# A nanobody against a Flavobacteriaceae DUF4325 protein

The nanobody covers a mostly helical surface of its target, a DUF4325 domain-containing protein from Flavobacteriaceae. Aromatic and aliphatic side chains mix with glutamates there, beside the exposed edge of a strand. All structures and binding outcomes described here are computed, not measured.

Target sequence: MIQIELNKKYGPVISDEESKLIYDELINLIDNNKTVKLNFKDIITMSTKSAKRIFGEIYFKMKPEDFYNRIIIENASSILQEIIYDSIINYSEGENK

Starting nanobody: QVQLAESGGGLVQAGGSLRLSCAASGRTSSLLDMGWFRQAPGKERDFVAGIRLSNGSTYYADSVKGRFTITRDNYKNTLYLQMDSLKPEDTAVYYCKGYYRTYSNVLFAPVWGQGTLVTVSS

A model of the two together, with the target as the first chain:
């Protein structure tokens, strides 16, 4: 299991540029059969575009069993939980072509 | 905070049909994905069929493609598995599974039903 401390790496706000780095890191870890724990402690916010890039794309790229078992999302505030959840539910294929 | 309850299992002859139901209760609006798994005696629990609740897309194990159909009734919060052309090797306890948003420290968690037995006689 690989743990990523998002505040330590990116500070309290995840920029759109940083969302690309997070996505690329996650894809690499998934391709290498790793399980990843994302710790959102002390993350204040990210944009809906960033959340869709990270979670919307990964969710639809993986089989549901793999997504839930290999991408563990912890310690997100109630606001961030809504942003992440909405990014999955409202993701339109091709949004990030 | 989500509960799943399966029903509709029973004894059926090979070539017959059965329809399983999985009633969801509690915080059902928090569900993202649902599916069916089965466990034959002495075997591991195997995937059967699933549905993404966000867009309705369905997916099946190769062993059941063309014979089983997963559907959902949003009004009743119920997942169905229509099983046609049943074979003795389909004999198993069938489990409903869901993934839901927890509103807790870990964002998503699984939930299982207690299972319903399907026996297919030759």

Numbering runs sequentially along each chain, with no antibody scheme. Each trial edits the best binder so far, called the parent, and is compared with it.

## CDR3 and the helix at target Y85

Trial 1, R101L, is expected to improve binding. In CDR3, the arginine lies against target Q81, E82 and Y85 and forms a salt bridge with E82. Leucine gives up E82 but keeps the other neighbours, while binder L31 gains a backbone hydrogen bond to target Y85 and binder L32 reaches target Y59 and Y68. A compact nonpolar side chain may suit the Y85 ring better than an exposed charge. This design becomes the parent.

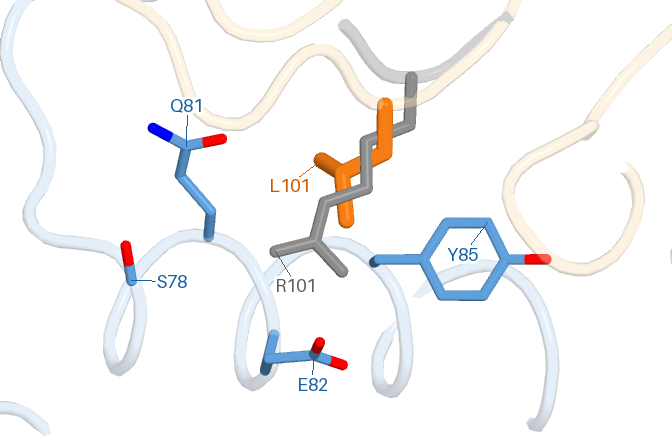
R101L beside target Q81, E82 and Y85, with the old side chain gray, the new one orange and target residues blue. Throughout, dashed lines are the polar contacts of just the one model drawn; the text follows the consensus of the predictions, so the two can differ.

## The patch around target Y59 and Y68

Trial 2 combines D33N, Y99F and F108L, which greatly weaken predicted binding. In CDR1, N33 lacks the aspartate's hydrogen bonds to target Y59 and Y68. In CDR3, F99 has no hydroxyl to offer target E65, and the smaller L108 keeps target Y68 but loses F67 and I88. Binder R52 also loses its hydrogen bonds to target Y59. Even conservative edits can strip away much of an interface.

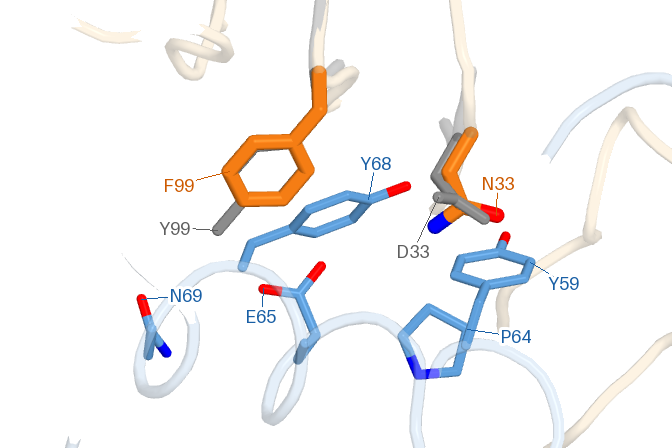
D33N and Y99F near target Y59, E65 and Y68.

Trial 3 makes L32V, Y103N and N105F, and our computational screen predicts much weaker binding. The shorter V32 in CDR1 no longer reaches target Y59 or I88. In CDR3, Y103 rests against target S78 and E82 and hydrogen-bonds to Q81 and E82, whereas asparagine only grazes Q81. F105 keeps the backbone bond to target N75, so the shrunken side chains are the likelier cause.

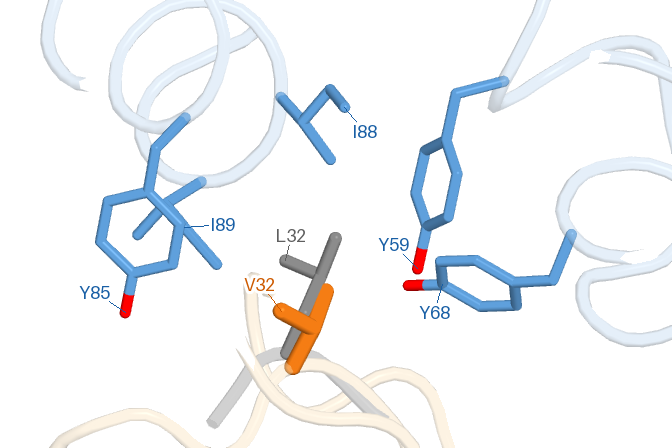
L32V among target Y59, Y68, Y85 and I88.

With trial 4's S30Y, R52L and L53M, the binder is expected to bind less tightly. Y30 in CDR1 gains contact with target Y85, and M53 in CDR2 with target I89. However, the CDR2 arginine hydrogen-bonds to the target Y59 side chain and the backbones of Y59 and M62, and lies against F60 and P64. Leucine retains only P64, a loss that probably outweighs the gains.

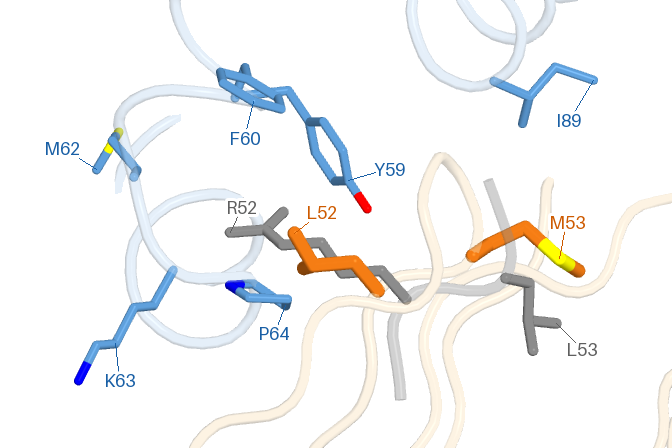
R52L and L53M near target Y59, F60, M62, P64 and I89.

## CDR2 and the neighbouring helices

Trial 5, with S54I, T102S and N105P, is expected to improve binding. Serine 54 in CDR2 touches target I89, and isoleucine extends to F60 as well, plausibly covering more nonpolar surface. In CDR3, S102 gives up only a glancing contact with target Q81. P105 preserves the backbone bond to target N75 and may stiffen the loop. No edit can be credited alone, and all three enter the new parent.

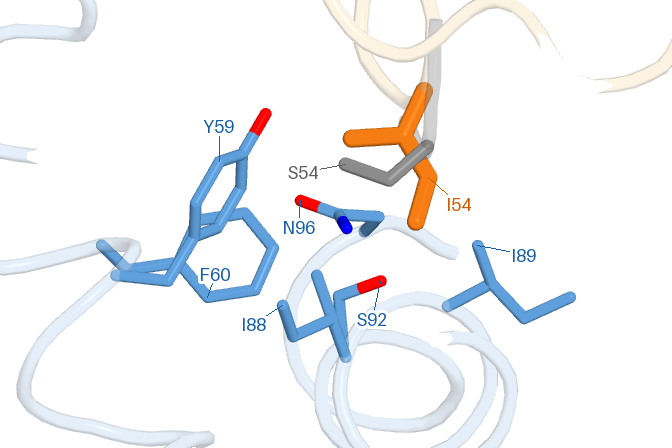
S54I beside target F60 and I89.

Trial 6 brings S30Y, D33E and Y59H, which sharply weaken modelled binding. Y30 again meets target Y85, but the longer E33 loses the hydrogen bonds to target Y59 and Y68 and puts its negative charge near target E65. In CDR2, the binder's own Y59 spans target K63 and P64, while histidine reaches only P64. Keeping an acid at position 33 does not preserve its bonds, so length appears to matter.

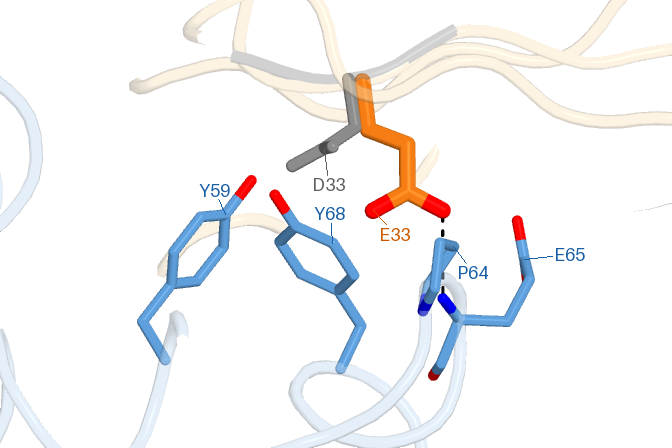
D33E near target Y59, E65 and Y68.

## The strand edge

Trial 7 tests V106T alone, and the screen predicts much weaker binding. Both side chains at this CDR3 position only brush target I72, I73 and E74. Elsewhere, contacts disappear between binder F47 and target E65, binder L101 and target Q81, and binder F108 and target Y85. The local contacts do not explain the drop, though a polar group here might unsettle the loop.

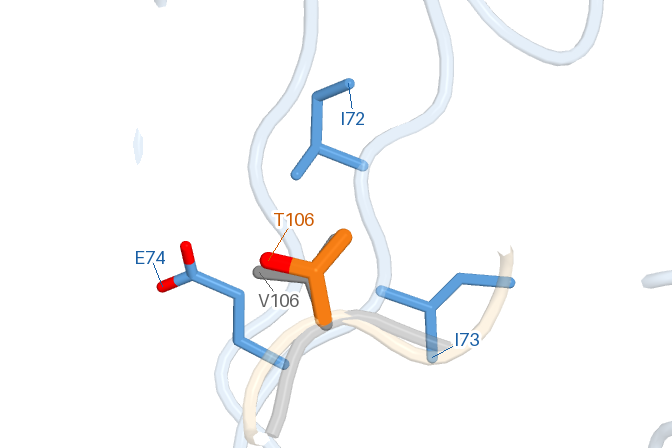
V106T beside target I72, I73 and E74.

## Across the helical face

With trial 8's S30L, R52I and Y99V, the binder is expected to bind far less tightly. The complex cannot be modelled reliably, so only the parent's contacts can guide us. S30 contributes little, but isoleucine cannot reproduce the hydrogen bonds of R52, and valine lacks the hydroxyl that binder Y99 offers target E65.

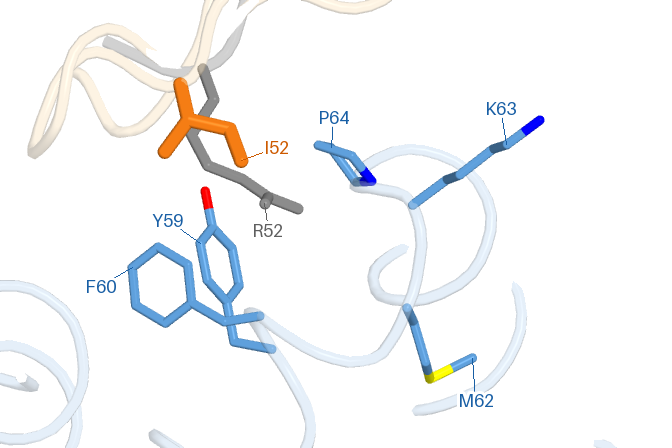
R52I near target Y59, F60, M62 and P64.

Trial 9, with S29R, I54V and Y59I, is expected to weaken binding greatly. R29 in CDR1 keeps the backbone bond to target Y85, and V54 still touches target F60 and I89. Binder I59 loses target K63, and binder R52 loses its bond to the target Y59 side chain. These modest changes only partly explain so large a drop.

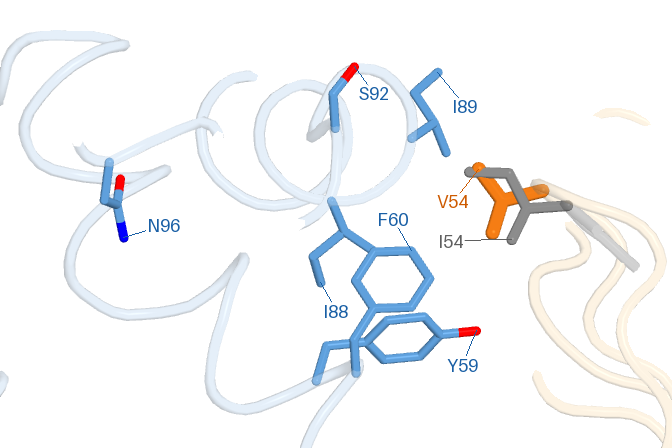
I54V beside target F60 and I89.

Trial 10's R52I, Y99T and F108K cut predicted binding severely and leave the binder's placement uncertain. Besides removing the arginine and the tyrosine, they put a charge where F108 nestles among target F67, Y68, Y85 and I88. Burying lysine among such residues is likely to be costly.

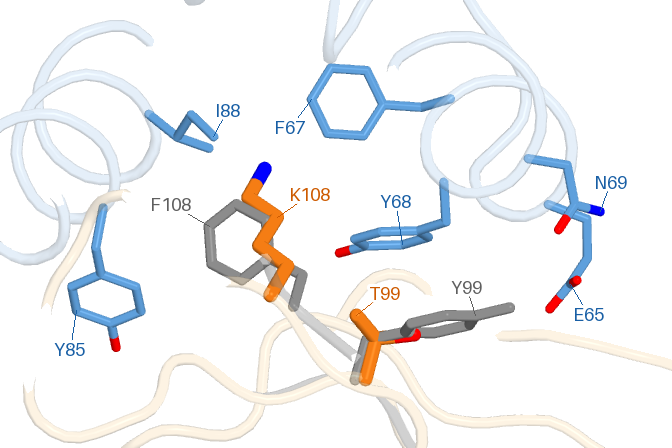
F108K and Y99T laid onto the parent's pose, near target E65, F67, Y68 and I88.

Trial 11 makes L32Y, D33N and Y59L, and the screen predicts much weaker binding, with no dependable model of the complex. Tyrosine may be too bulky where L32 meets target Y85, and leucine may not span target K63 and P64 as binder Y59 does. D33N again removes a carboxylate well suited to accepting hydrogen bonds from tyrosines.

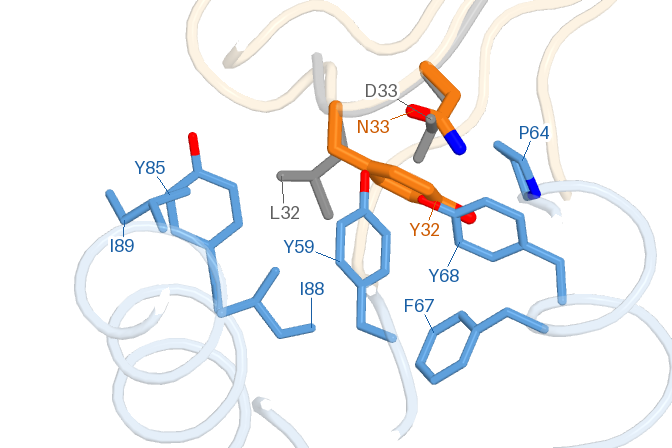
L32Y and D33N laid onto the parent's pose, near target Y59, Y68 and Y85.

With trial 12's D33K, R52Y and Y103E, the binder is expected to bind far less tightly, and its position is unresolved. Each edit replaces a hydrogen-bonding residue. Lysine reverses the charge facing target Y59 and Y68, tyrosine lacks arginine's array of donors, and E103 could be repelled by target E82.

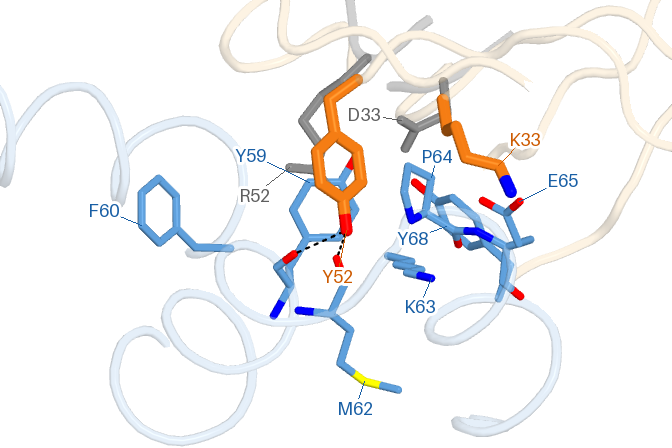
R52Y and D33K near target Y59, M62, E65 and Y68.

Trial 13, with S30N, L32I and L101D, is expected to weaken binding greatly. No trustworthy arrangement emerges, so any explanation is tentative. Binder L32 and L101 both lean on target Y85. Isoleucine changes the shape of the first, while aspartate turns the second into a negative charge near target E82.

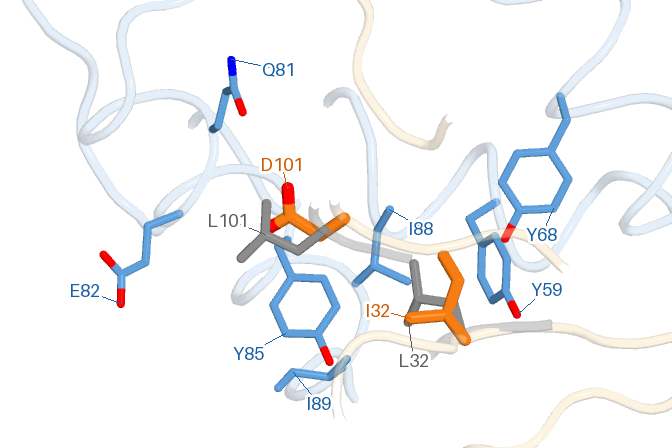
L32I and L101D near target Q81, E82 and Y85.

Trial 14's L32F, R52I and F108Y lower predicted binding steeply, again without a reliable complex. The larger F32 may crowd target Y85, and Y108 adds a hydroxyl in largely nonpolar surroundings. Because R52 is also gone, neither aromatic edit can be judged separately.

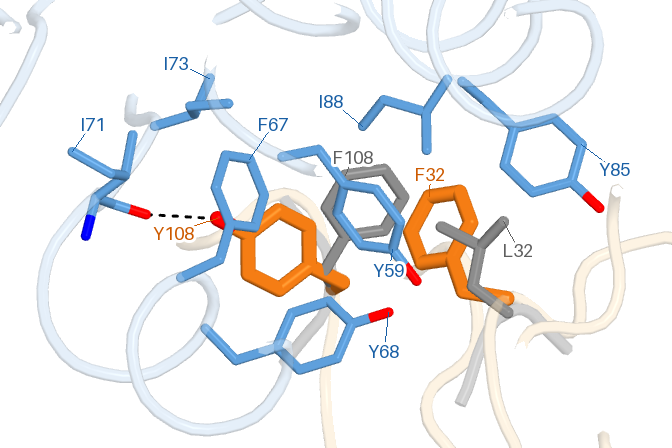
F108Y and L32F among target F67, Y68, Y85 and I88.

Trial 15 combines S30D, R52F and L101Q, and the screen predicts much weaker binding with an uncertain binding mode. Phenylalanine cannot donate hydrogen bonds to the target backbone at Y59 and M62 as arginine does. The other edits put polar or charged groups near target Y85, which may add to the cost.

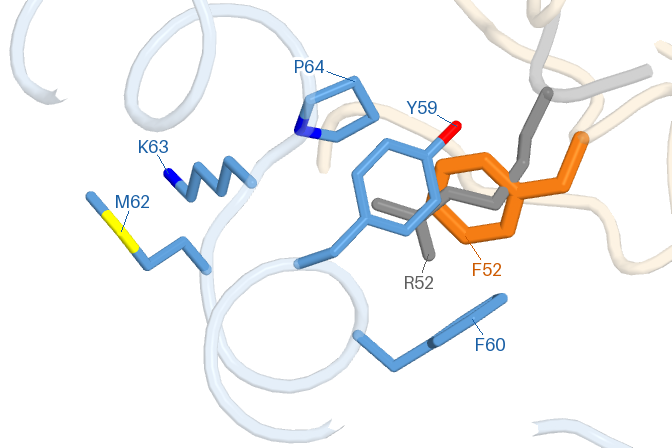
R52F near target Y59, F60, M62 and P64.

## CDR3 along the strand

With trial 16's V106S, the binder is expected to bind far less tightly. Serine forms a hydrogen bond to target E74, which valine only brushes, yet binder L32 and F108 both lose target Y85. Threonine also fares badly here, suggesting that valine's nonpolar character supports the loop in a way the contacts do not show.

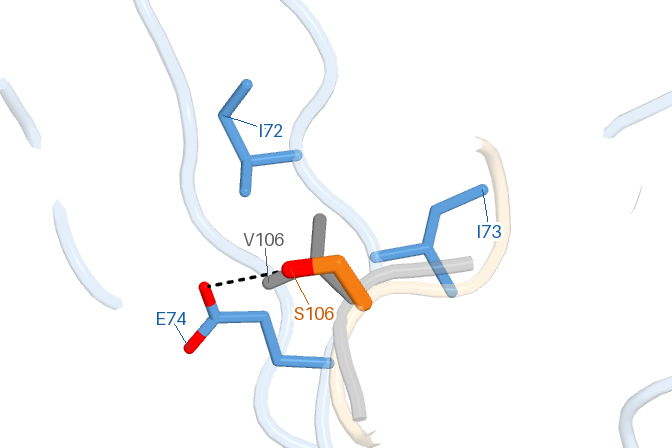
V106S beside target I72, I73 and E74.

Trial 17, with S57K, S104G and L107M, is expected to improve binding. Position 57 in CDR2 makes no lasting target contact before or after, and G104 in CDR3 keeps the backbone bond to target Q81. M107 retains leucine's backbone bond to target I73 and its contacts with I73, Q81 and I84, and also reaches Y85. Binder F108 meanwhile trades target Y85 for I73. The longer, flexible methionine may fill this space better, though its effect is not isolated. All three edits are kept.

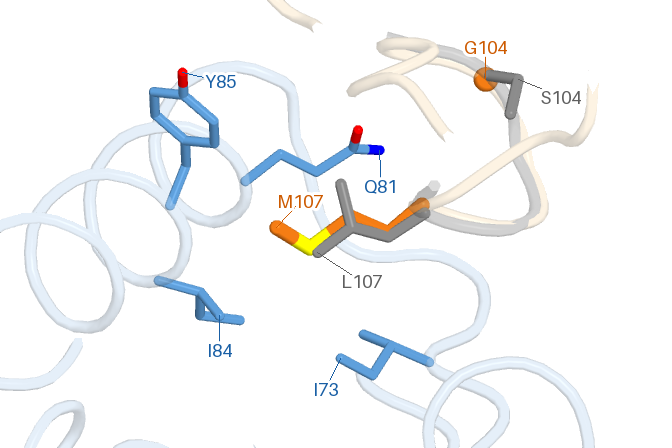
L107M and S104G near target I73, Q81, I84 and Y85.

## The interface as a whole

The best design carries S54I, S57K, R101L, T102S, S104G, N105P and L107M. Its interface is modelled with confidence, and it is predicted to bind much more tightly than the starting nanobody.

Final nanobody: QVQLAESGGGLVQAGGSLRLSCAASGRTSSLLDMGWFRQAPGKERDFVAGIRLINGKTYYADSVKGRFTITRDNYKNTLYLQMDSLKPEDTAVYYCKGYYLSYGPVMFAPVWGQGTLVTVSS

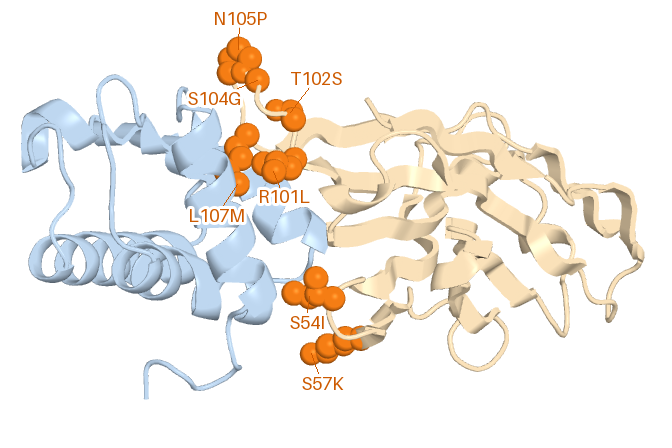
The final complex, with the target pale blue, the binder pale orange and side chains that differ from the start as orange spheres.

The predictions favor precise polar partners around target Y59, M62, E65 and Y68. Binder D33 supplies a short acid, R52 a long hydrogen-bond donor, Y99 a hydroxyl-bearing ring and K97 a salt bridge to target E65. Every design replacing D33, R52 or Y99 fares worse, although always with other edits present.

Around target F60, I73, Y85, I88 and I89, the predictions favor nonpolar side chains: leucine at binder positions 32 and 101, isoleucine at 54, methionine at 107 and phenylalanine at 108. They also favor keeping binder Y59 over target K63 and P64, binder Y103 against target E82, and the backbone bonds from CDR3 to target I73, N75 and Q81. Of these preferences, only leucine at 101 rests on an isolated edit.

The predictions argue against placing acids near target E65 or E82, putting charge in the site that holds binder F108, and replacing binder V106 with a small polar residue, even one that gains a hydrogen bond.